Shaping a minibinder against a MazG-like nucleotide pyrophosphohydrolase

A surface that mixes aromatic rings with charged side chains poses a double problem: a binder must cover the nonpolar groups while leaving the polar ones either a partner or access to water. The site considered here, formed by helices and loops of an NTP pyrophosphohydrolase MazG-like domain-containing protein from Bacilli, was such a surface.

The target sequence was: MSNLKDHQAWLKEFYEGRGWYQYPTFIHLNFVTEEVGELSRAVRTLEIGRDHPGEAKKTHEELMDNLEEELADVLDQVLMISSKYDVNPETLLKRSEVKLTKRFKPLEKSVTSSSKI

The starting design, a helical minibinder of 92 residues, was: SEAERRQRRLELRFVAASQRLNGSQQRGFDPGPDLDAELPELKSILAELQALQAEDDGRYADHLAERIDKARRLIAGVREDQREAAEEARQS

Folding the sequences together gives this model.
């Protein structure tokens, strides 16, 4: 099982082997934008059903497969952009955790209002 | 360079068109695109992508092939949406 850092390194080698890593940054940014839009479409399809004409009705399993693909595509593009700026995925995770912890207090559980608790 | 600026502008046009079309498939977020306006724009984008492909020395071969394939898929989707809208109007 690879972690995010291992996957980021794998992606860089995969892209370098095909000459894709050295594409100008605007190409990678455009892909991020497109993949987010496709992710939004995948989520909407799962939640409110299919009403886009011309496409065959899909099973829930097929819709979940597509959602997982779109999620993975967005993740890959974020990791690729991070790689081009020498940003480790763990740095991104810690930055998010620090920001959220500092901005929002921990939730108090009402369990302590009952005994022993 | 002039060729790089042309490609950058084309890429931005393509992203914008793709996002407008994604909005029409996200009910409750946007009023939806003007399909009659989007079809000529997508065809223009496809023609310019094909011109870039003919000029490319191989650096962008995989990228341009993927962009052209996606443009063709979006055009086909818009045409199907137009046909279904026309059919629904006849049935209502």
């Amino acid at each position: 099982m690879s972690n995010l850092k291992d996957h980021q390194a794998w992606l860089k080698e995969f892209y370098e082997g095909r000459g894709w890593y050295q594409y100008p940054t605007f190409i990678h940014l455009n892909f991020v934008t497109e993949e987010v839009g496709e992710l939004s479409r995948a989520v909407r399809t799962l939640e409110i059903g299919r009403d886009h004409p011309g496409e065959a009705k899909k099973t829930h399993e097929e819709l979940m497969d597509n959602l997982e693909e779109e999620l993975a595509d967005v993740l890959d593009q974020v990791l690729m952009i991070s790689s081009k700026y020498d940003v480790n995925p763990e740095t991104l995770l810690k930055r998010s955790e620090v920001k959220l912890t500092k901005r929002f207090k921990p939730l108090e559980k009402s369990v302590t209002s009952s005994s022993k608790i | 360079s002039e060729a790089e600026r042309r490609q950058r502008r084309l890429e931005l046009r393509f992203v914008a068109a793709s996002q407008r079309l994604n909005g029409s498939q996200q009910r409750g977020f946007d009023p939806g695109p003007d399909l009659d306006a989007e079809l000529p724009e997508l065809k223009s984008i496809l023609a310019e992508l094909q011109a870039l492909q003919a000029e490319d020395d191989g650096r962008y071969a995989d990228h341009l092939a993927e962009r052209i394939d996606k443009a063709r898929r979006l055009i086909a989707g818009v045409r199907e949406d137009q046909r279904e809208a026309a059919e629904e109007a006849r049935q209502s």

Nothing here was measured: the structures were predicted, and each effect on binding was judged from a model's assessment of the interface. Every step made one swap in the running best, which at first was the starting design.

The first swap, Arg59Lys in a binder loop, came out behind in the prediction. Arginine had only grazed the target's Gln22, Tyr23 and Pro24, yet with lysine the binder could not be placed reliably. Since the charge was conserved, arginine's reach or its flat guanidinium group may have mattered.

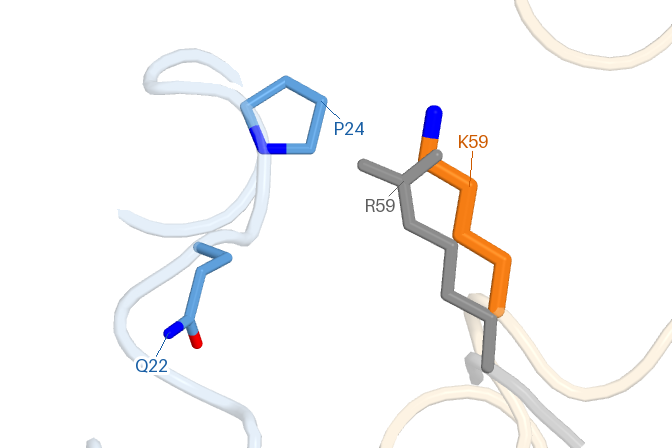
Arg59Lys is shown near target Gln22 and Pro24, with the old side chain in gray, the new one in orange and the target's residues in blue. These views use one predicted model apiece and draw its polar contacts as dashes; the description keeps to bonds found in a majority of the models.

Arg67Gln, in the binder's third helix, was also disfavored by the calculation. Arginine had rested against target Phe31 and formed a salt bridge with Glu34, whereas the glutamine variant had no dependable pose. A shorter, neutral amide was presumably a poor substitute beside that ring and carboxylate.

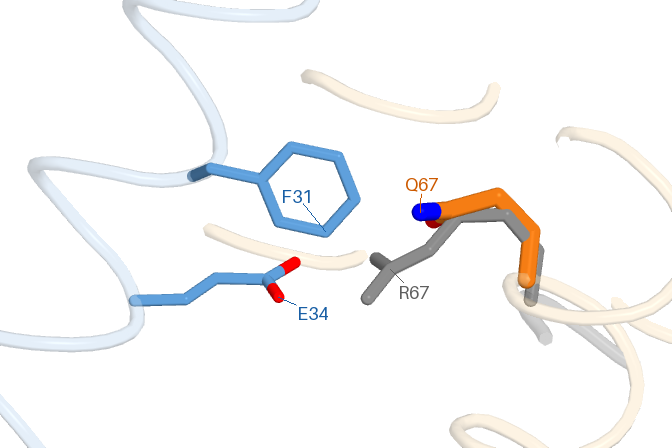
Arg67Gln is shown with target Phe31 and Glu34.

In the binder's first helix, Arg8Lys underperformed in silico. Arginine had lain against target Phe26, and lysine left the docking uncertain. A guanidinium group can stack on an aromatic face, which lysine's compact amine may have imitated poorly.

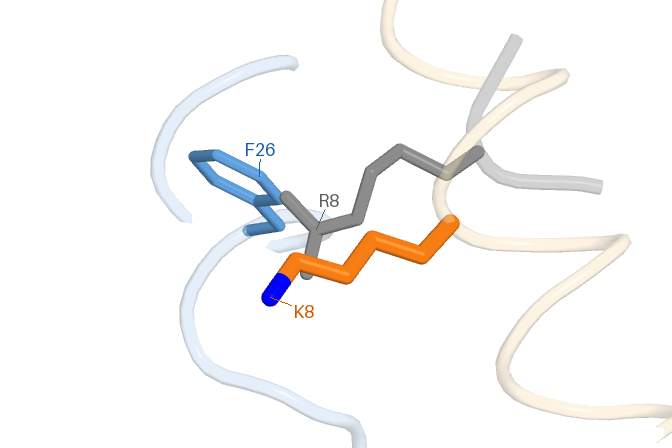
Arg8Lys appears beside target Phe26.

Arg8Leu, at the same position, came out behind as well, again without a credible model of the complex. Neither positive charge nor hydrophobicity alone had replaced arginine next to target Phe26, suggesting that its length and shape were useful.

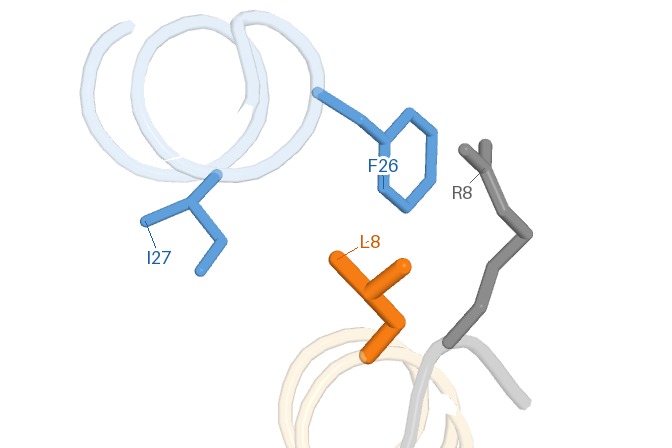
Arg8Leu is drawn with target Phe26 and Ile27.

Glu84Ile, in the binder's third helix, was disfavored by the calculation. Glutamate had made only glancing contact with target Pro53, and the isoleucine variant found no settled placement. So faint a contact did not explain the loss. The starting design remained the running best.

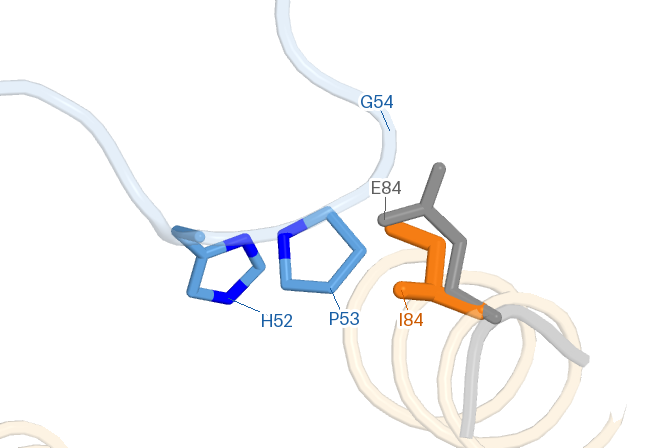
Glu84Ile is shown near target His52, Pro53 and Gly54.

Leu35Asn, in the binder's second helix, came out far ahead in the prediction and was carried forward. Leucine had made no lasting contact with the target, and asparagine merely brushed its Pro53, but the binder's pose shifted. Binder Glu11 now lay against target Pro24 and Ile27, and binder Leu12 against target Phe26. Meanwhile, binder Val15 and Gln19 left target Thr33, and binder Tyr60 left target Pro24. The gain probably came from this reseating around a nonpolar patch more than from the asparagine's own contact.

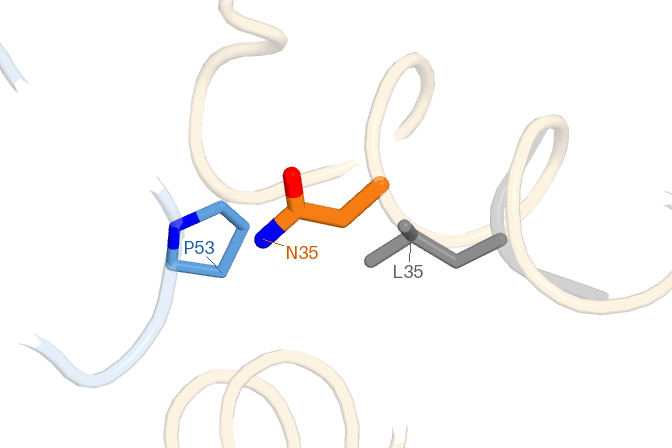
Leu35Asn is shown with target Pro53.

Against this new running best, His63Pro fell far behind in the prediction. From the binder's third helix, histidine had hydrogen-bonded to target Trp20 and Tyr23 while nestling against both rings and Phe31. The proline variant could not be docked with confidence. Proline lacks the imidazole's polar atoms and also disrupts helices, so either defect could have been responsible.

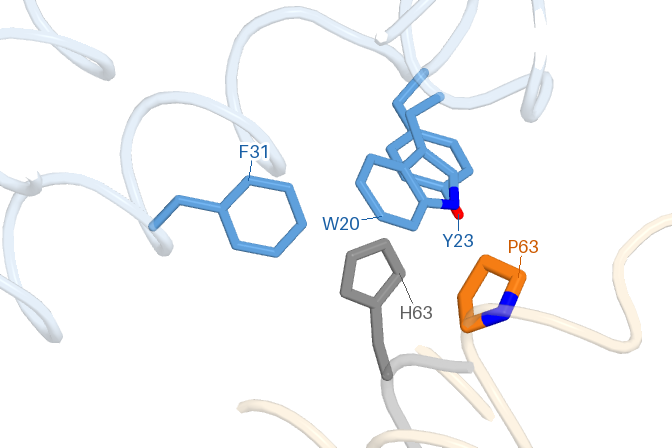
His63Pro is drawn among target Trp20, Tyr23 and Phe31.

Val15His, in the binder's first helix, underperformed in silico. Both side chains met target Phe26 and Asn30. Hydrogen bonds appeared from binder Ser18 to target Asn30 and from binder Gln26 to the backbone of target Gly37, but binder Glu11 parted from target Ile27, and binder Asp30 lost a salt bridge with target Arg50. The larger ring may have nudged the helix out of its better fit, a cost that the added hydrogen bonds did not appear to repay.

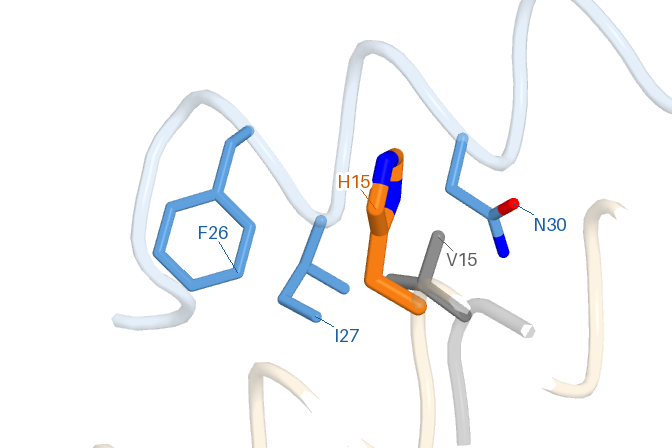
Val15His appears with target Phe26, Ile27 and Asn30.

Arg27Asp, farther along that helix, was strongly disfavored by the calculation. Arginine had only skimmed target Arg44, and aspartate gave no trustworthy pose. An acid near a target arginine might have seemed attractive, and the contacts did not reveal why it fared so badly. Aspartate's low helix propensity was one possibility.

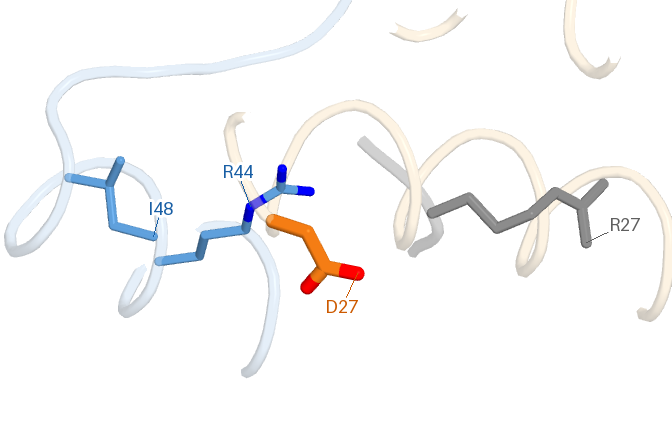
Arg27Asp is shown near target Arg44 and Ile48.

With Tyr60Val, in a binder loop, the design came out far behind in the prediction. Tyrosine had leaned on target Tyr23 and Ile27, whereas valine left the complex poorly defined. A short, branched side chain probably could not span the surface that the aromatic ring had covered.

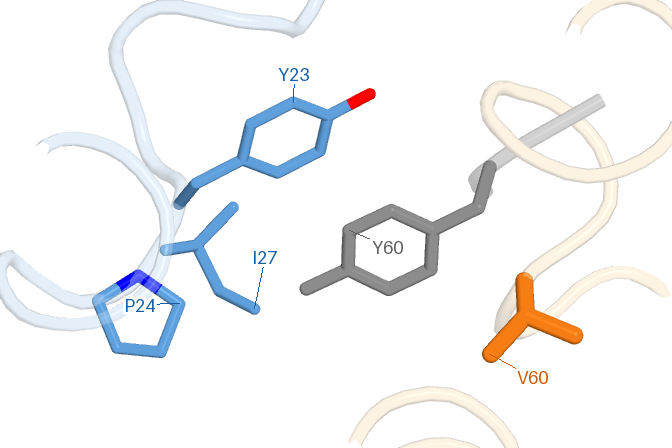
Tyr60Val is drawn with target Tyr23, Pro24 and Ile27.

Asn35Met underperformed by a wide margin in silico. Asparagine's light touch on target Pro53 gave way to a binder with no reliable placement. Both leucine and methionine had now fared much worse than asparagine, which suggested that a small polar residue here supported a favorable local conformation. Binder Asn35 was retained.

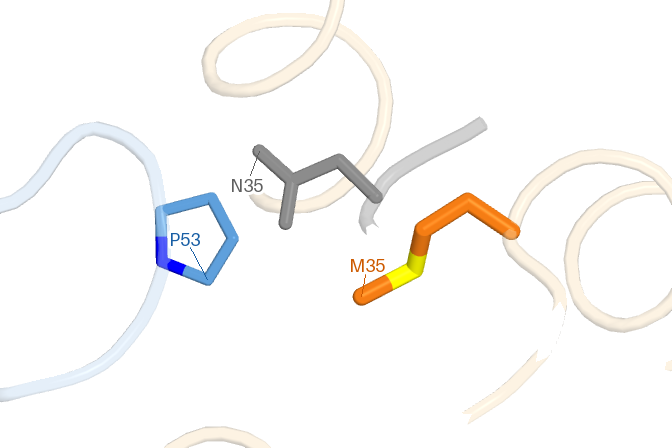
Asn35Met appears beside target Pro53.

Pro31Lys, at the end of the binder's first helix, was favored by the calculation and joined Leu35Asn in the running best. Neither residue touched the target consistently. Nearby, however, binder Gln26 gained a hydrogen bond to target Arg41, and binder Asp30 exchanged its salt bridge with target Arg50 for one with Arg44. Releasing proline's backbone constraint may have allowed these neighbors to adjust.

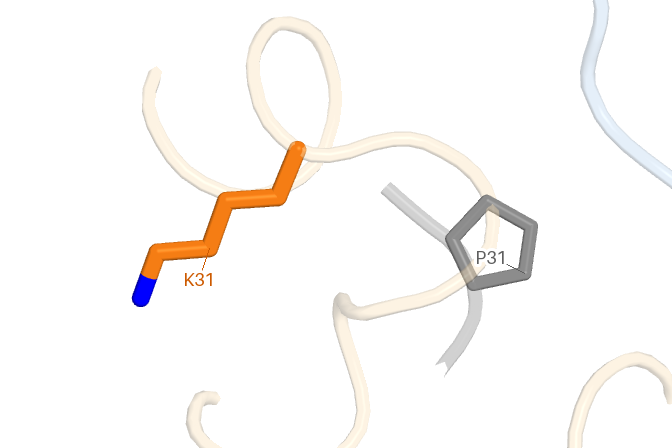
Pro31Lys is shown with no target residue close enough to be drawn.

The next step, Gln25Asn in the binder's first helix, came out far behind in the prediction. Glutamine had lain along target Arg41 and hydrogen-bonded to it, while asparagine yielded no convincing pose. The swap kept the amide but removed a methylene, so lost reach or weaker helix formation was a plausible cause.

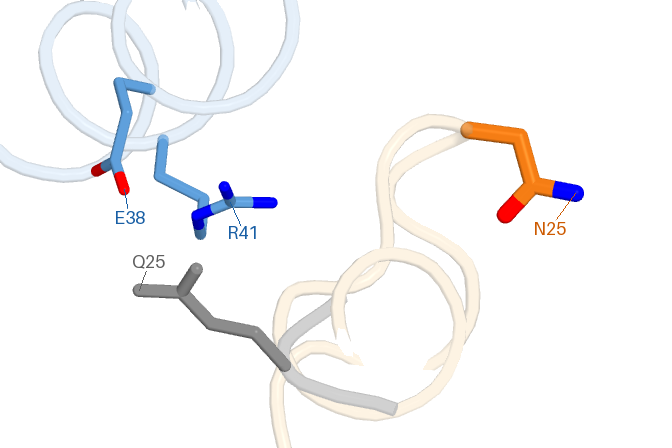
Gln25Asn is drawn with target Glu38 and Arg41.

Lys70Asn, in the binder's third helix, finished about level in the calculation and was not adopted. Lysine's salt bridge with target Glu38 disappeared and asparagine made no steady contact, although binder His63 gained a hydrogen bond to target Trp20. Perhaps the bridge was worth little, as is common for ion pairs exposed to water, or the hydrogen bond offset its loss.

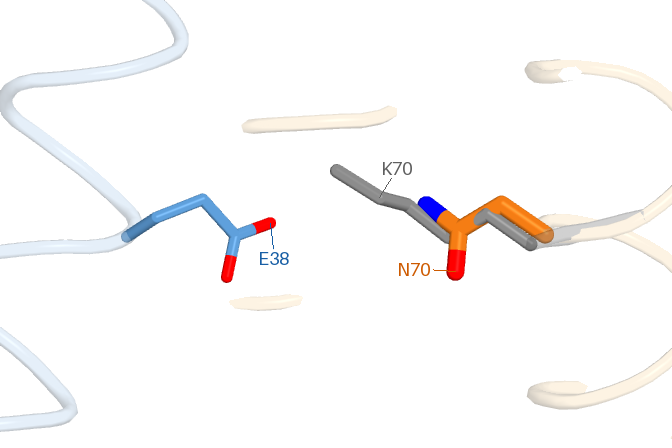
Lys70Asn is shown with target Glu38.

Arg67His outperformed the running best in silico and was kept. Arginine's salt bridge with target Glu34 was replaced by a histidine that both hydrogen-bonded to that glutamate and sat against it, while binder Phe14 lost contact with target Phe31. The compact ring may have offered a snugger fit with less flexibility to surrender. Glutamine had underperformed here, albeit in an earlier design, so hydrogen-bonding ability alone seemed insufficient.

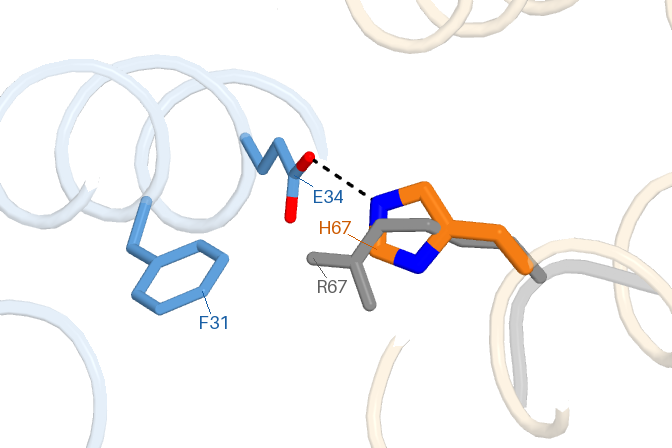
Arg67His appears with target Phe31 and Glu34.

Gln25Lys was strongly disfavored by the calculation. In the current running best, glutamine only brushed target Glu38 and Arg41, yet lysine left the binder without a dependable pose. A positive charge may have been unwelcome near the target's arginines. Together with the asparagine result, this suggested a preference for a neutral side chain of glutamine's length.

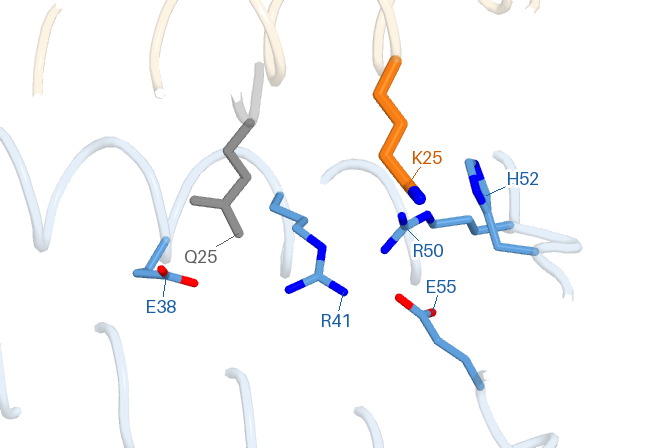
Gln25Lys is shown with target Glu38, Arg41, Arg50, His52 and Glu55.

Val15Leu came out behind in the prediction. Leucine preserved valine's contacts with target Phe26 and Asn30, and binder Asp62 gained a salt bridge with target Arg18. However, binder Glu11 drew away from target Ile27, as did binder Glu84 from target Pro53. Histidine at position 15 had cost the same Ile27 contact, pointing to excess bulk as the shared problem.

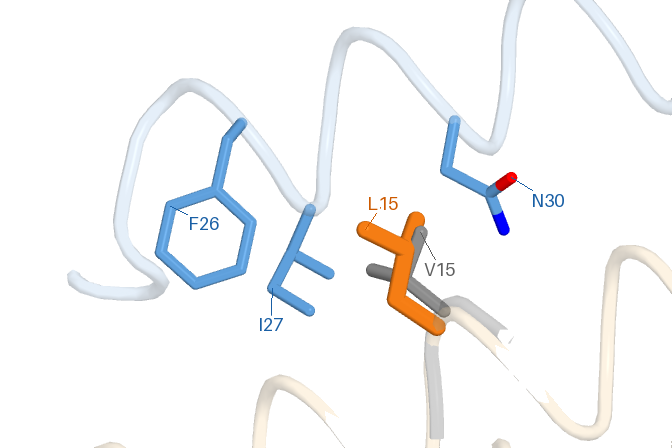
Val15Leu is drawn with target Phe26, Ile27 and Asn30.

Gly32Pro, in the loop after the binder's first helix, fell far behind in the prediction. Glycine had made only faint contact with target His52, and the proline variant could not be positioned with any certainty. Glycine can adopt backbone angles that proline cannot, so the swap may have distorted the turn.

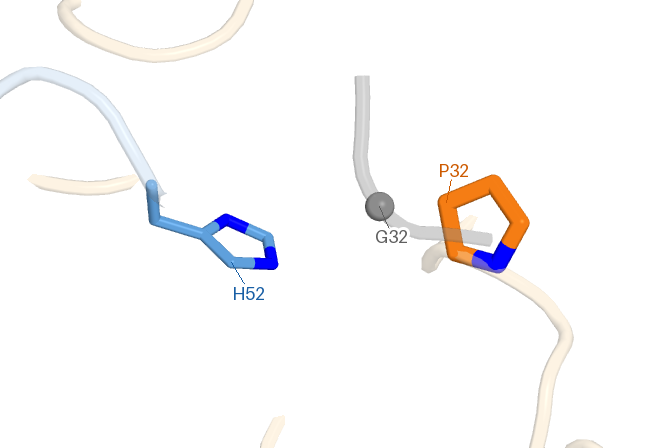
Gly32Pro appears near target His52.

Ser18Ala, in the binder's first helix, underperformed in silico. Serine had hydrogen-bonded to target Asn30 and Glu34, which alanine scarcely reached. Farther away, binder Glu80, Asp81 and Glu84 lost their respective contacts with target Gly54, His52 and Pro53. Although alanine generally favors helices, the hydroxyl appeared more valuable here, perhaps because it held the binder in register.

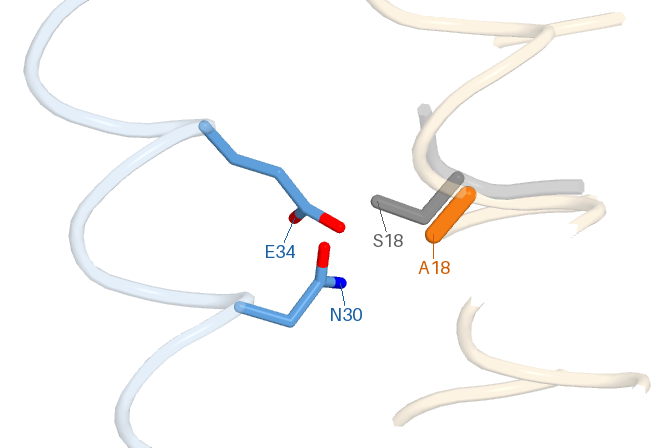
Ser18Ala is shown with target Asn30 and Glu34.

The best design overall carried Leu35Asn, Pro31Lys and Arg67His. It came out far ahead of the starting design in the prediction, and its interface was modelled with confidence.

Its sequence was: SEAERRQRRLELRFVAASQRLNGSQQRGFDKGPDNDAELPELKSILAELQALQAEDDGRYADHLAEHIDKARRLIAGVREDQREAAEEARQS

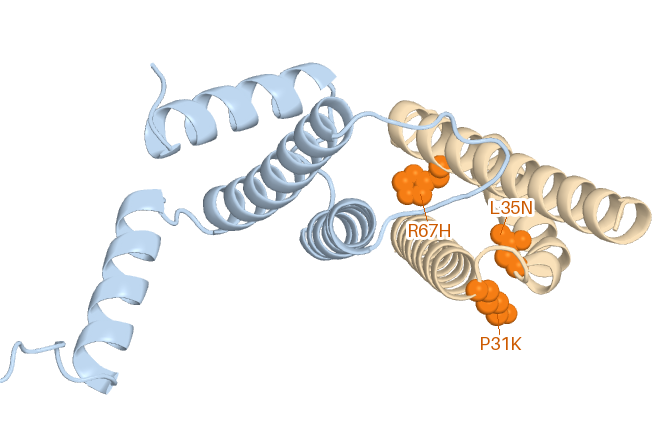
The whole final complex is shown with the target in pale blue, the binder in pale orange and the side chains that differ from the start as orange spheres.

Taken together, the predictions favored a binder that covered the target's aromatic patch with closely fitted side chains. Binder Arg8, Glu11, Leu12 and a compact Val15 gathered around target Phe26, the ring of binder Tyr60 spanned target Tyr23 and Ile27, and binder His63 supplied a polar ring among target Trp20, Tyr23 and Phe31. Beside target Glu34, the calculation preferred a hydroxyl at binder position 18 and histidine at 67, while the salt bridge from binder Lys70 seemed dispensable. Elsewhere in the binder, it favored glutamine at 25, arginine at 27 and 59, glutamate at 84, glycine at 32 and a small polar residue at 35, even where contact was light. The binder features that the predictions argued against were proline at 31, 32 or 63, extra bulk at 15, long nonpolar side chains at 35, and lysine as a stand-in for arginine at 8 or 59.